The target is an antitoxin VbhA domain-containing protein from Micrococcales.

Target sequence: MTLDDLLQSYAAGAVDRAQLVDELVRWNYAPQARPADELDDLLVDPPGSFADVEHALRQGLIDDALFDEVADRIEAEATA

Starting minibinder: QEEEEEEEELEIIKKEYEENLEYYSDYLEYYLYLKSSGGSDSEDYEEELEEAKEKYKKLREKRKELKEKLEQQ

Here is the predicted structure of the unmutated complex.
Amino acid sequence: MTLDDLLQSYAAGAVDRAQLVDELVRWNYAPQARPADELDDLLVDPPGSFADVEHALRQGLIDDALFDEVADRIEAEATA
Amino acid sequence: QEEEEEEEELEIIKKEYEENLEYYSDYLEYYLYLKSSGGSDSEDYEEELEEAKEKYKKLREKRKELKEKLEQQ
């Protein structure tokens, strides 16, 4: 199951909000060490990076409260 | 004319929201990258980690303000 599959499942109503948040917090995101200054603009973001969550927010598949809750929990786990 | 000003203000806020979201994602991913690297061996790591953390937190607060403005318009 991909990150995009998870987000689409939520948008379709197959996954509820609490389940989506738990899955996104536990997700093993593909790291992106250099976010800017791509020389090749034909590149596609790797599947499973946090950019997929960002795109879902821009598209309106998730709202800001959900996005912030995920970010808060990721930060809390990183600190623990 | 009043409608024109309101539409222009909304476009500015939306543009700021989208730019803010992009920077937020970049700094959050950078923060996670630094955490996964384990802080090779210097105090520069801790300073960079804290700066990245402060950056994405401030961007998140700004995003919430921008979103509220978009919804109140």
């Amino acid at each position: 199951m991909t990150l995009d599959d998870l987000l689409q499942s939520y948008a379709a109503g197959a996954v509820d909000r609490a389940q989506l948040v738990d899955e996104l917090v536990r997700w093993n995101y593909a790291p992106q060490a250099r976010p800017a200054d791509e020389l090749d603009d034909l590149l596609v973001d790797p599947p499973g990076s946090f950019a997929d969550v960002e795109h879902a927010l821009r598209q309106g598949l998730i709202d800001d409260a959900l996005f912030d809750e995920v970010a808060d929990r990721i930060e809390a786990e990183a600190t623990a | 004319q009043e409608e024109e000003e309101e539409e222009e203000e909304l476009e500015i806020i939306k543009k700021e929201y989208e730019e803010n979201l992009e920077y937020y994602s970049d700094y959050l991913e950078y923060y996670l990258y630094l955490k996964s690297s384990g802080g090779s061996d210097s105090e520069d790591y801790e300073e960079e980690l804290e700066e990245a953390k402060e950056k994405y937190k401030k961007l998140r607060e700004k995003r919430k303000e921008l979103k509220e403005k978009l919804e109140q318009q």

All structures and binding effects here are computed predictions, and none has been measured.

E29Q/Y45I appears beneficial to predicted binding. Binder Gln29 keeps the glutamate's contacts with target Gln32 and Phe50, gives up a hydrogen bond to the Ala51 backbone, and adds hydrogen bonds to Gln32 and Ser49. An amide can donate as well as accept, which may suit this polar patch. Binder position 45 has no steady contact either way, though its contribution cannot be separated. Both changes carry forward.

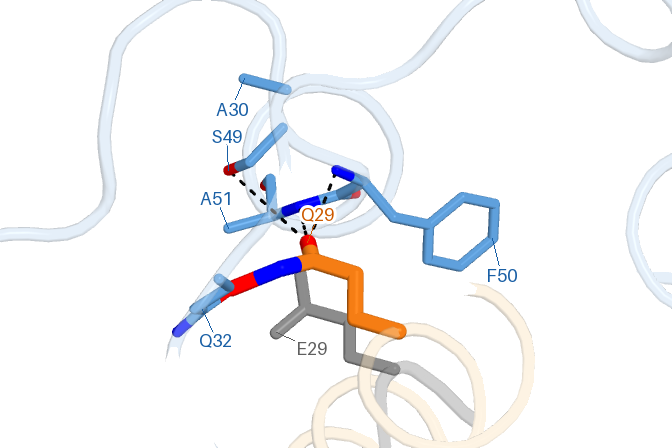
E29Q, with the old side chain gray, the new one orange, and target Ala30, Gln32, Ser49, Phe50 and Ala51 blue. Throughout, dashed lines are the polar contacts of just the one model drawn; a bond that most other predictions lack is treated as absent in the text.

Now, when it comes to D41E/K57Y, predicted binding gets much worse. Binder Lys57 only grazes the target, whereas Tyr57 packs against and hydrogen-bonds to target Glu75. However, the pose shifts, and binder Tyr27 and Gln29 lose target Pro35 and Ser49, respectively. Fitting in the ring may pull the first helix out of place. Binder position 41 stays unengaged, and the running best stands.

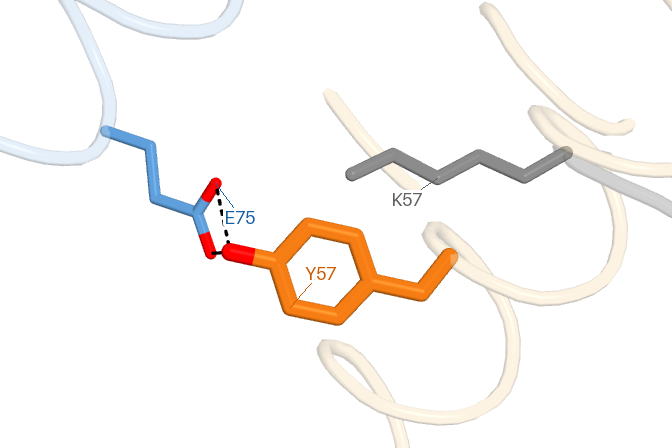
K57Y beside target Glu75, with the old binder laid onto the new pose.

In the presence of E22K/Y33Q/D44E, modelled binding appears enhanced. Binder Glu22 sits near the like charge of target Glu54, while Lys22 forms a salt bridge with target Asp45, a plausible gain on this acidic surface. Binder Gln33 replaces a glancing tyrosine contact with packing against target Pro31 and a hydrogen bond to the Gln32 backbone. Binder position 44 has no steady partner. All three changes are kept.

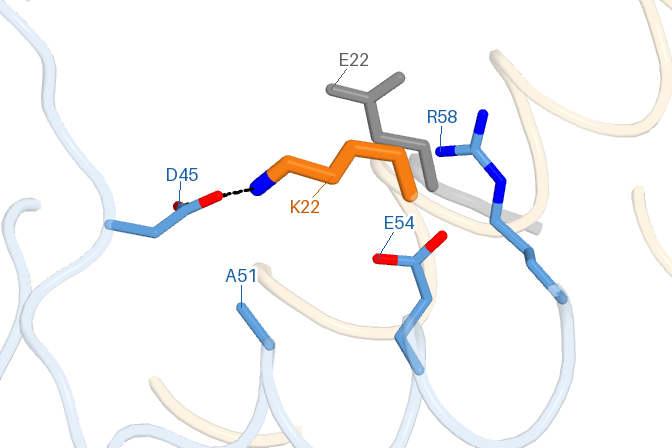
E22K with target Asp45, Ala51, Glu54 and Arg58.

Predicted binding under D26E/R60E is impaired. Binder Arg60 forms salt bridges with target Asp64 and Asp68, and glutamate puts a negative charge beside both. Binder Glu26 also loses the aspartate's packing against target Pro35 while staying near Asp45. Either change could be costly, and neither is kept.

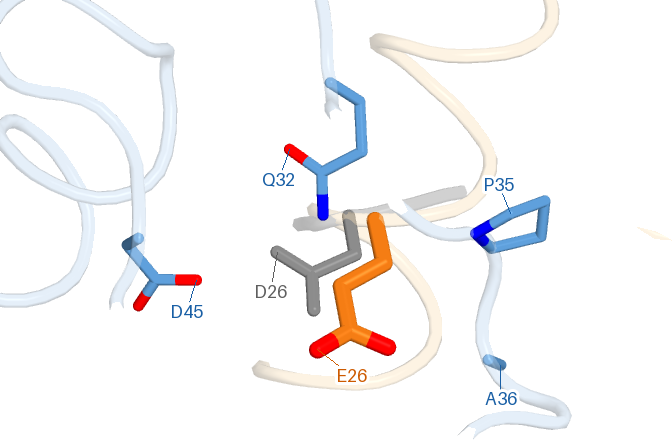
D26E with target Gln32, Pro35, Ala36 and Asp45.

S25Q/I45M appears strongly detrimental to predicted binding. Binder Ser25 lies against target Phe50 and Glu54. Glutamine also reaches target Ala51, but contacts elsewhere with Pro35, Thr79 and Asp64 disappear, suggesting there is little room for a longer side chain. Binder Met45 loses the isoleucine's faint contact with target Arg34. The variant is dropped.

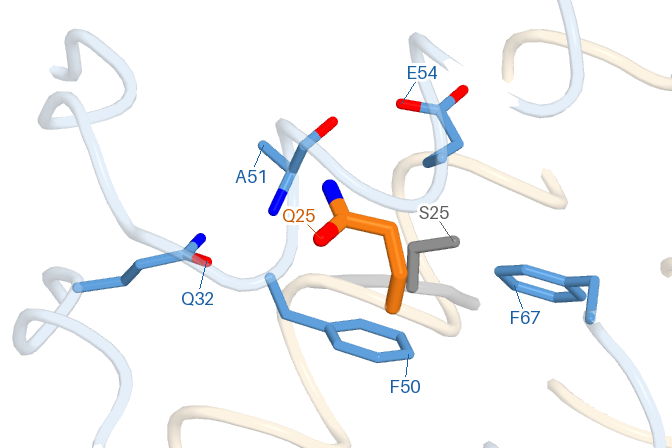
S25Q with target Phe50, Ala51 and Glu54.

When it comes to D26N, computed binding gets worse. Asparagine removes a like charge near target Asp45, and binder Lys22 gains a salt bridge with target Glu54. Yet binder Asn26 no longer rests against target Pro35, a loss that may outweigh the electrostatic relief. The aspartate stays.

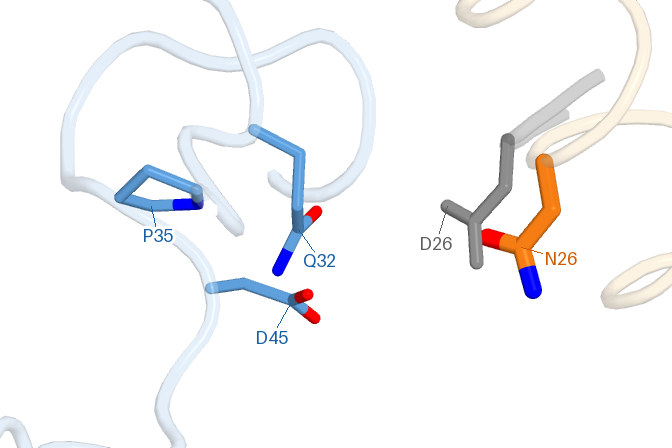
D26N with target Gln32, Pro35 and Asp45.

In the presence of Y23R/E50Q, predicted binding appears enhanced. On the binder's second helix, Gln50 hydrogen-bonds to target Glu75, which probably repels the original glutamate. Binder Arg23 gives up the tyrosine's packing against target Pro35 and only brushes Asp37. Elsewhere, binder Tyr30 meets target Ala33 and binder Glu44 pairs with target Arg34, although a salt bridge to target Asp64 is lost. This becomes the running best.

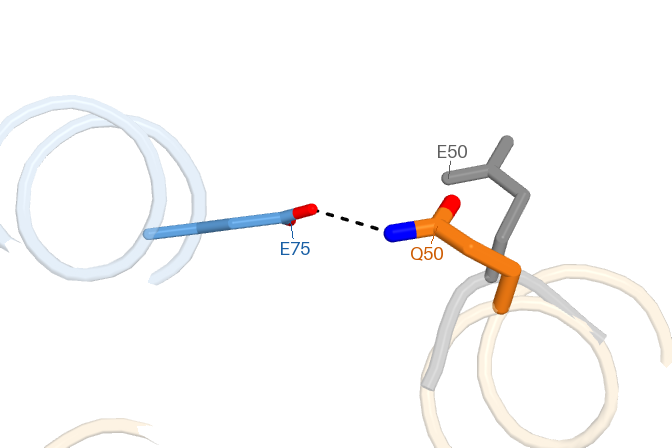
E50Q beside target Glu75.

Modelled binding under K35A/L49H is severely impaired. Binder Lys35 and Leu49 pack against target Ala78 and Glu75, respectively. Alanine hardly reaches its partner, and the more polar histidine makes no steady contact. New salt bridges elsewhere apparently cannot make up for thinner packing along the target's last helix. Both changes are discarded.

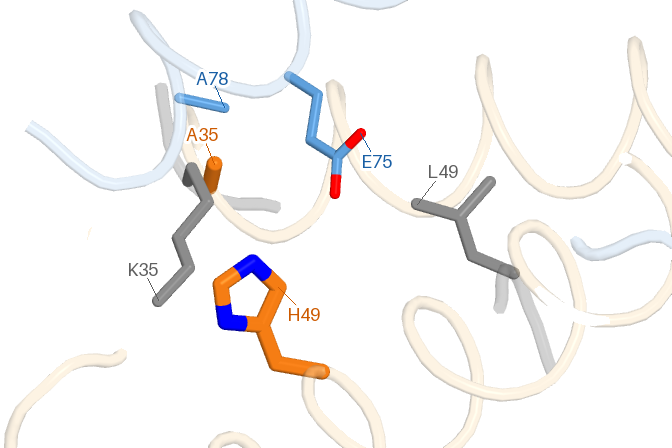
K35A/L49H with target Glu75 and Ala78.

L21R/S25N appears highly detrimental to predicted binding. Binder Leu21 sits against target Glu54, Leu57 and Phe67. Arginine forms salt bridges with target Glu54 and Asp64, but brings charge to a partly hydrophobic patch. Binder Asn25, larger than serine, trades target Glu54 for Phe67. Neighbouring contacts with target Arg58, Phe67 and the Phe50 backbone are lost, consistent with crowding by either change. The running best stands.

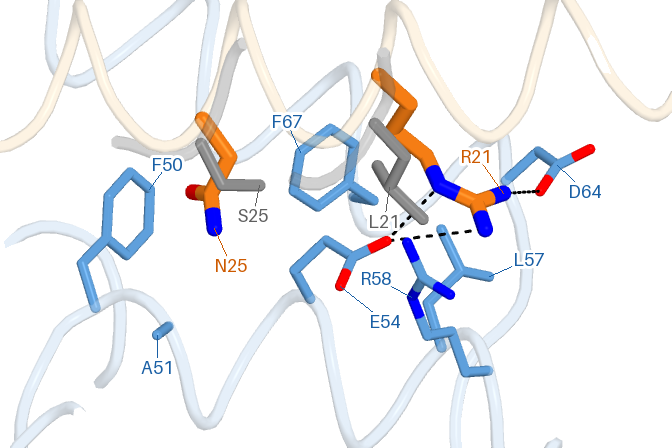
L21R/S25N with target Phe50, Glu54, Leu57, Asp64 and Phe67.

Now, with S25A/D26S, predicted binding stays about where it was. Binder Ala25 keeps the serine's packing against target Phe50 and Glu54, so the hydroxyl seems dispensable. Binder Ser26 holds on to target Pro35, sheds the charge near Asp45 and adds a backbone hydrogen bond with Gln32. Neither change is adopted.

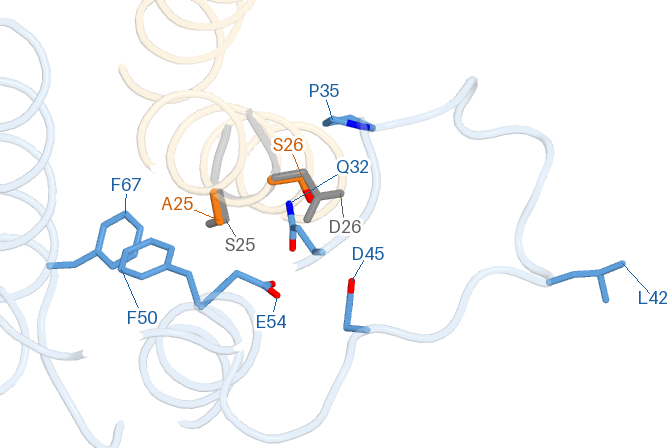
S25A/D26S with target Gln32, Pro35, Asp45, Phe50 and Glu54.

In the presence of E46Y, computed binding appears enhanced. Binder Glu46 has no steady contact, and tyrosine only skims target Glu75 and Thr79. Binder Arg60 regains its salt bridge with target Asp64, while contacts with target Asp72 and Phe67 are lost elsewhere. The contacts give no clear explanation, though removing negative charge near an acidic helix may help. The tyrosine carries forward.

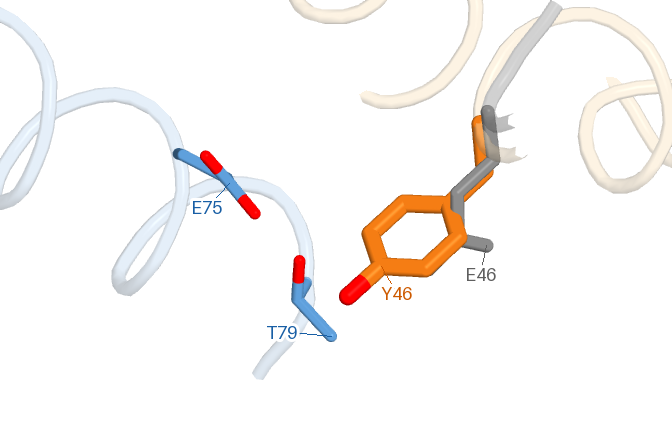
E46Y with target Glu75 and Thr79.

Predicted binding under L32E/S36K is improved. Binder Glu32 packs against target Ile74 as the leucine does, and binder position 36 remains without a steady partner, so the direct contacts do not explain the gain. Among the shifts elsewhere, binder Gln29 trades target Ser49 for Tyr29, binder Tyr46 settles against target Glu75, and binder Asp26 is no longer close to target Glu54. Both changes join the running best.

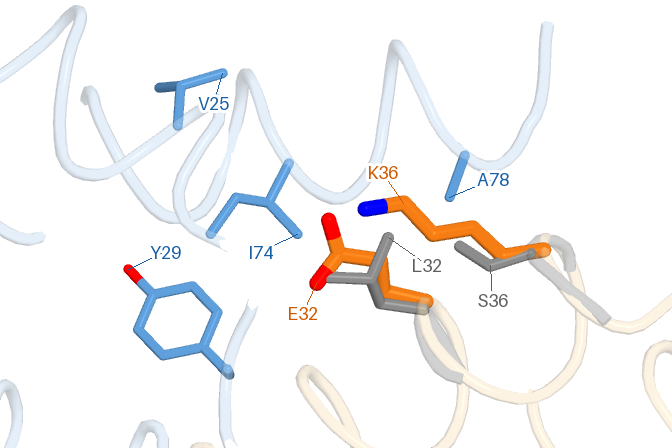
L32E/S36K with target Val25, Tyr29, Ile74 and Ala78.

S25A/E71A appears inconsequential for predicted binding. Binder Ala25 keeps the contact with target Phe50 and adds Glu54, again suggesting that either small residue fits. Binder position 71 is off the interface before and after. The variant is set aside.

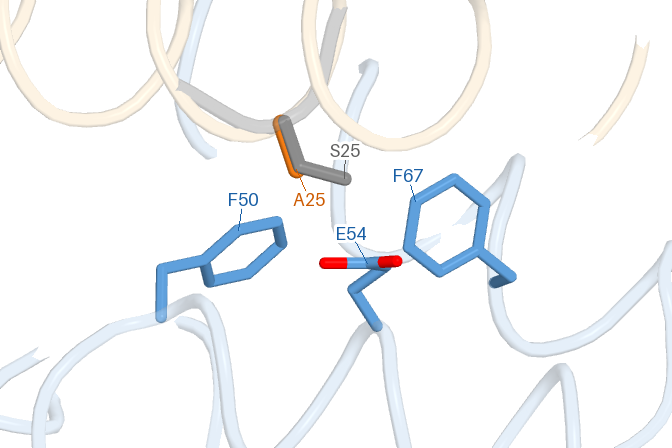
S25A with target Phe50, Glu54 and Phe67.

When it comes to Y24F/S25A/Y56F, modelled binding stays roughly level. Each change removes a hydroxyl. Binder Phe24 covers target Phe67 and Ala71 just as tyrosine does, so the ring probably supplies that contact. Binder Ala25 meets target Phe50 and Glu54, and binder position 56 remains marginal. The running best is unchanged.

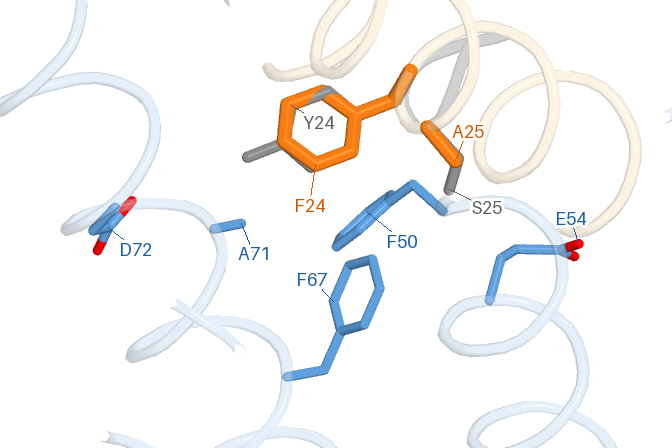
Y24F/S25A with target Phe50, Glu54, Phe67 and Ala71.

In the presence of D26N, now on the current running best, predicted binding appears unaffected. This time binder Asn26 retains target Pro35 while removing the charge near Asp45. The contrast with the earlier D26N variant suggests that the proline contact matters more than the charge here. The change is not kept.

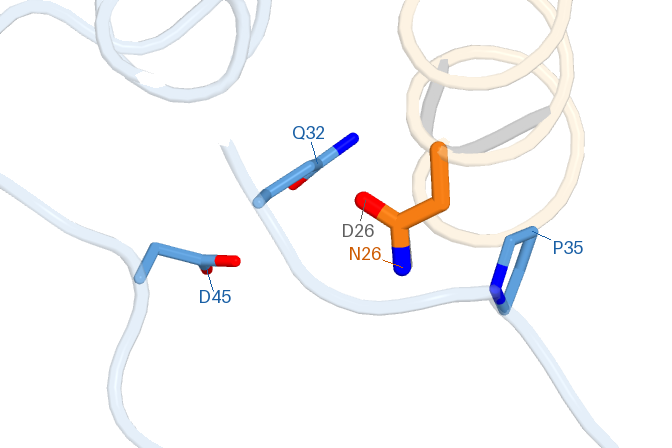
D26N beside target Gln32, Pro35 and Asp45.

Computed binding under S25A/D26N is preserved. Binder Ala25 and Asn26 maintain the packing against target Phe50 and Pro35. Binder Gln29 gains a hydrogen bond to target Gln32, while binder Lys22 and Tyr46 lose packing against target Glu54 and Glu75. These shifts may cancel, and the running best stands.

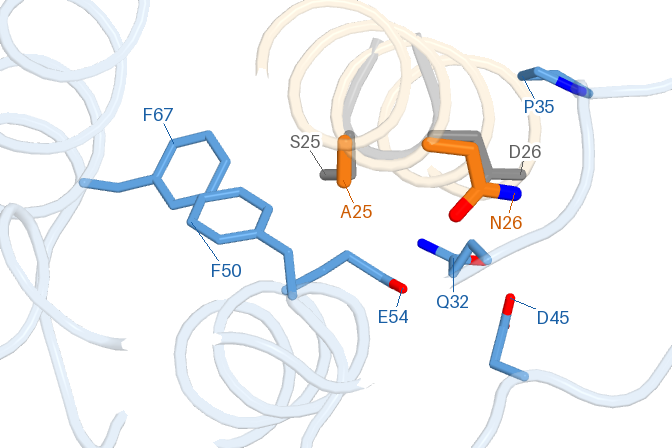
S25A/D26N with target Gln32, Pro35, Phe50 and Glu54.

K58I appears inconsequential for predicted binding. Neither side chain at binder position 58 steadily touches the target, and binder Tyr46 slips off target Glu75 without evident cost. The lysine stays.

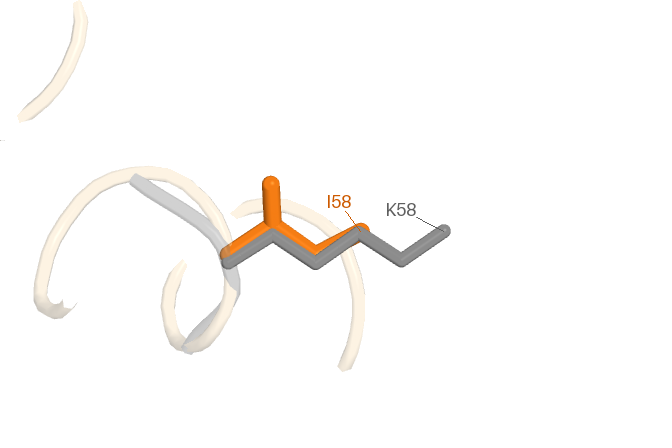
K58I, with no target residue near enough to draw.

Now, when it comes to E3L/S25A/D41E, predicted binding stays about the same. In the binder's loop, the longer Glu41 turns a faint contact with target Arg34 into a salt bridge, perhaps too exposed to add much. Binder Ala25 again lies against target Phe50 and Glu54, and binder position 3 remains unengaged. None of these changes is adopted.

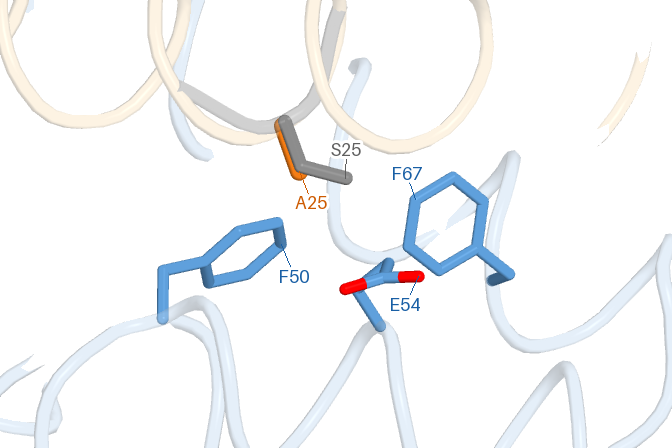
S25A beside target Phe50, Glu54 and Phe67.

The overall best is the variant reached with L32E/S36K, which carries E22K/Y23R/E29Q/L32E/Y33Q/S36K/D44E/Y45I/E46Y/E50Q. It is predicted to bind far better than the start, with a confidently modelled interface.

Final sequence: QEEEEEEEELEIIKKEYEENLKRYSDYLQYYEQLKKSGGSDSEEIYEELQEAKEKYKKLREKRKELKEKLEQQ

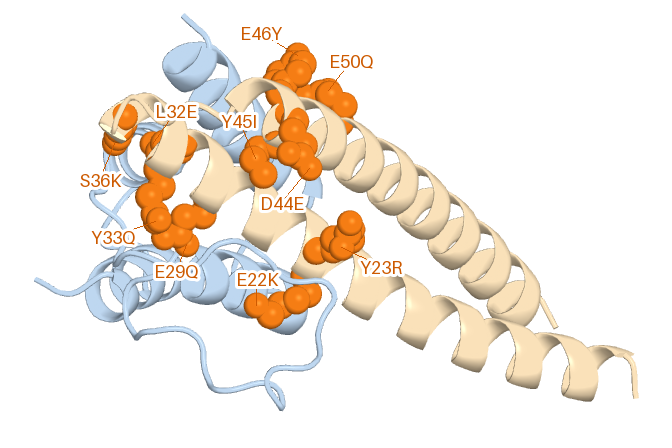
The final complex, with the target pale blue, the binder pale orange and side chains that differ from the start as orange spheres.

The predictions favor a binder whose first helix supplies most of the packing. Binder Leu21, an aromatic ring at 24 and Leu28 cover target Phe50, Leu57, Phe67, Ala71 and Ile74. Between them, binder position 25 suits a small residue, serine or alanine. Along the target's loop, binder Gln29 and Gln33 hydrogen-bond to the backbone, while binder Tyr27, Tyr30 and a short side chain at 26 rest against target Pro35. Binder Tyr31, Lys35 and Leu49 extend the packing to target Glu75 and Ala78.

Around this core, the predictions favor positive or neutral polar groups facing the target's acids: binder Lys22 at target Asp45, binder Gln50 and Lys53 at target Glu75, and binder Arg60 and Lys64 at the patch of target Asp64 and Asp68. They disfavor binders with an acid at 60, arginine at 21, a larger residue at 25, tyrosine at 57, or lost packing at 26, 35 and 49, although most of that evidence comes from paired changes. An added hydrogen bond or salt bridge is not enough to improve predicted binding when the surrounding fit suffers.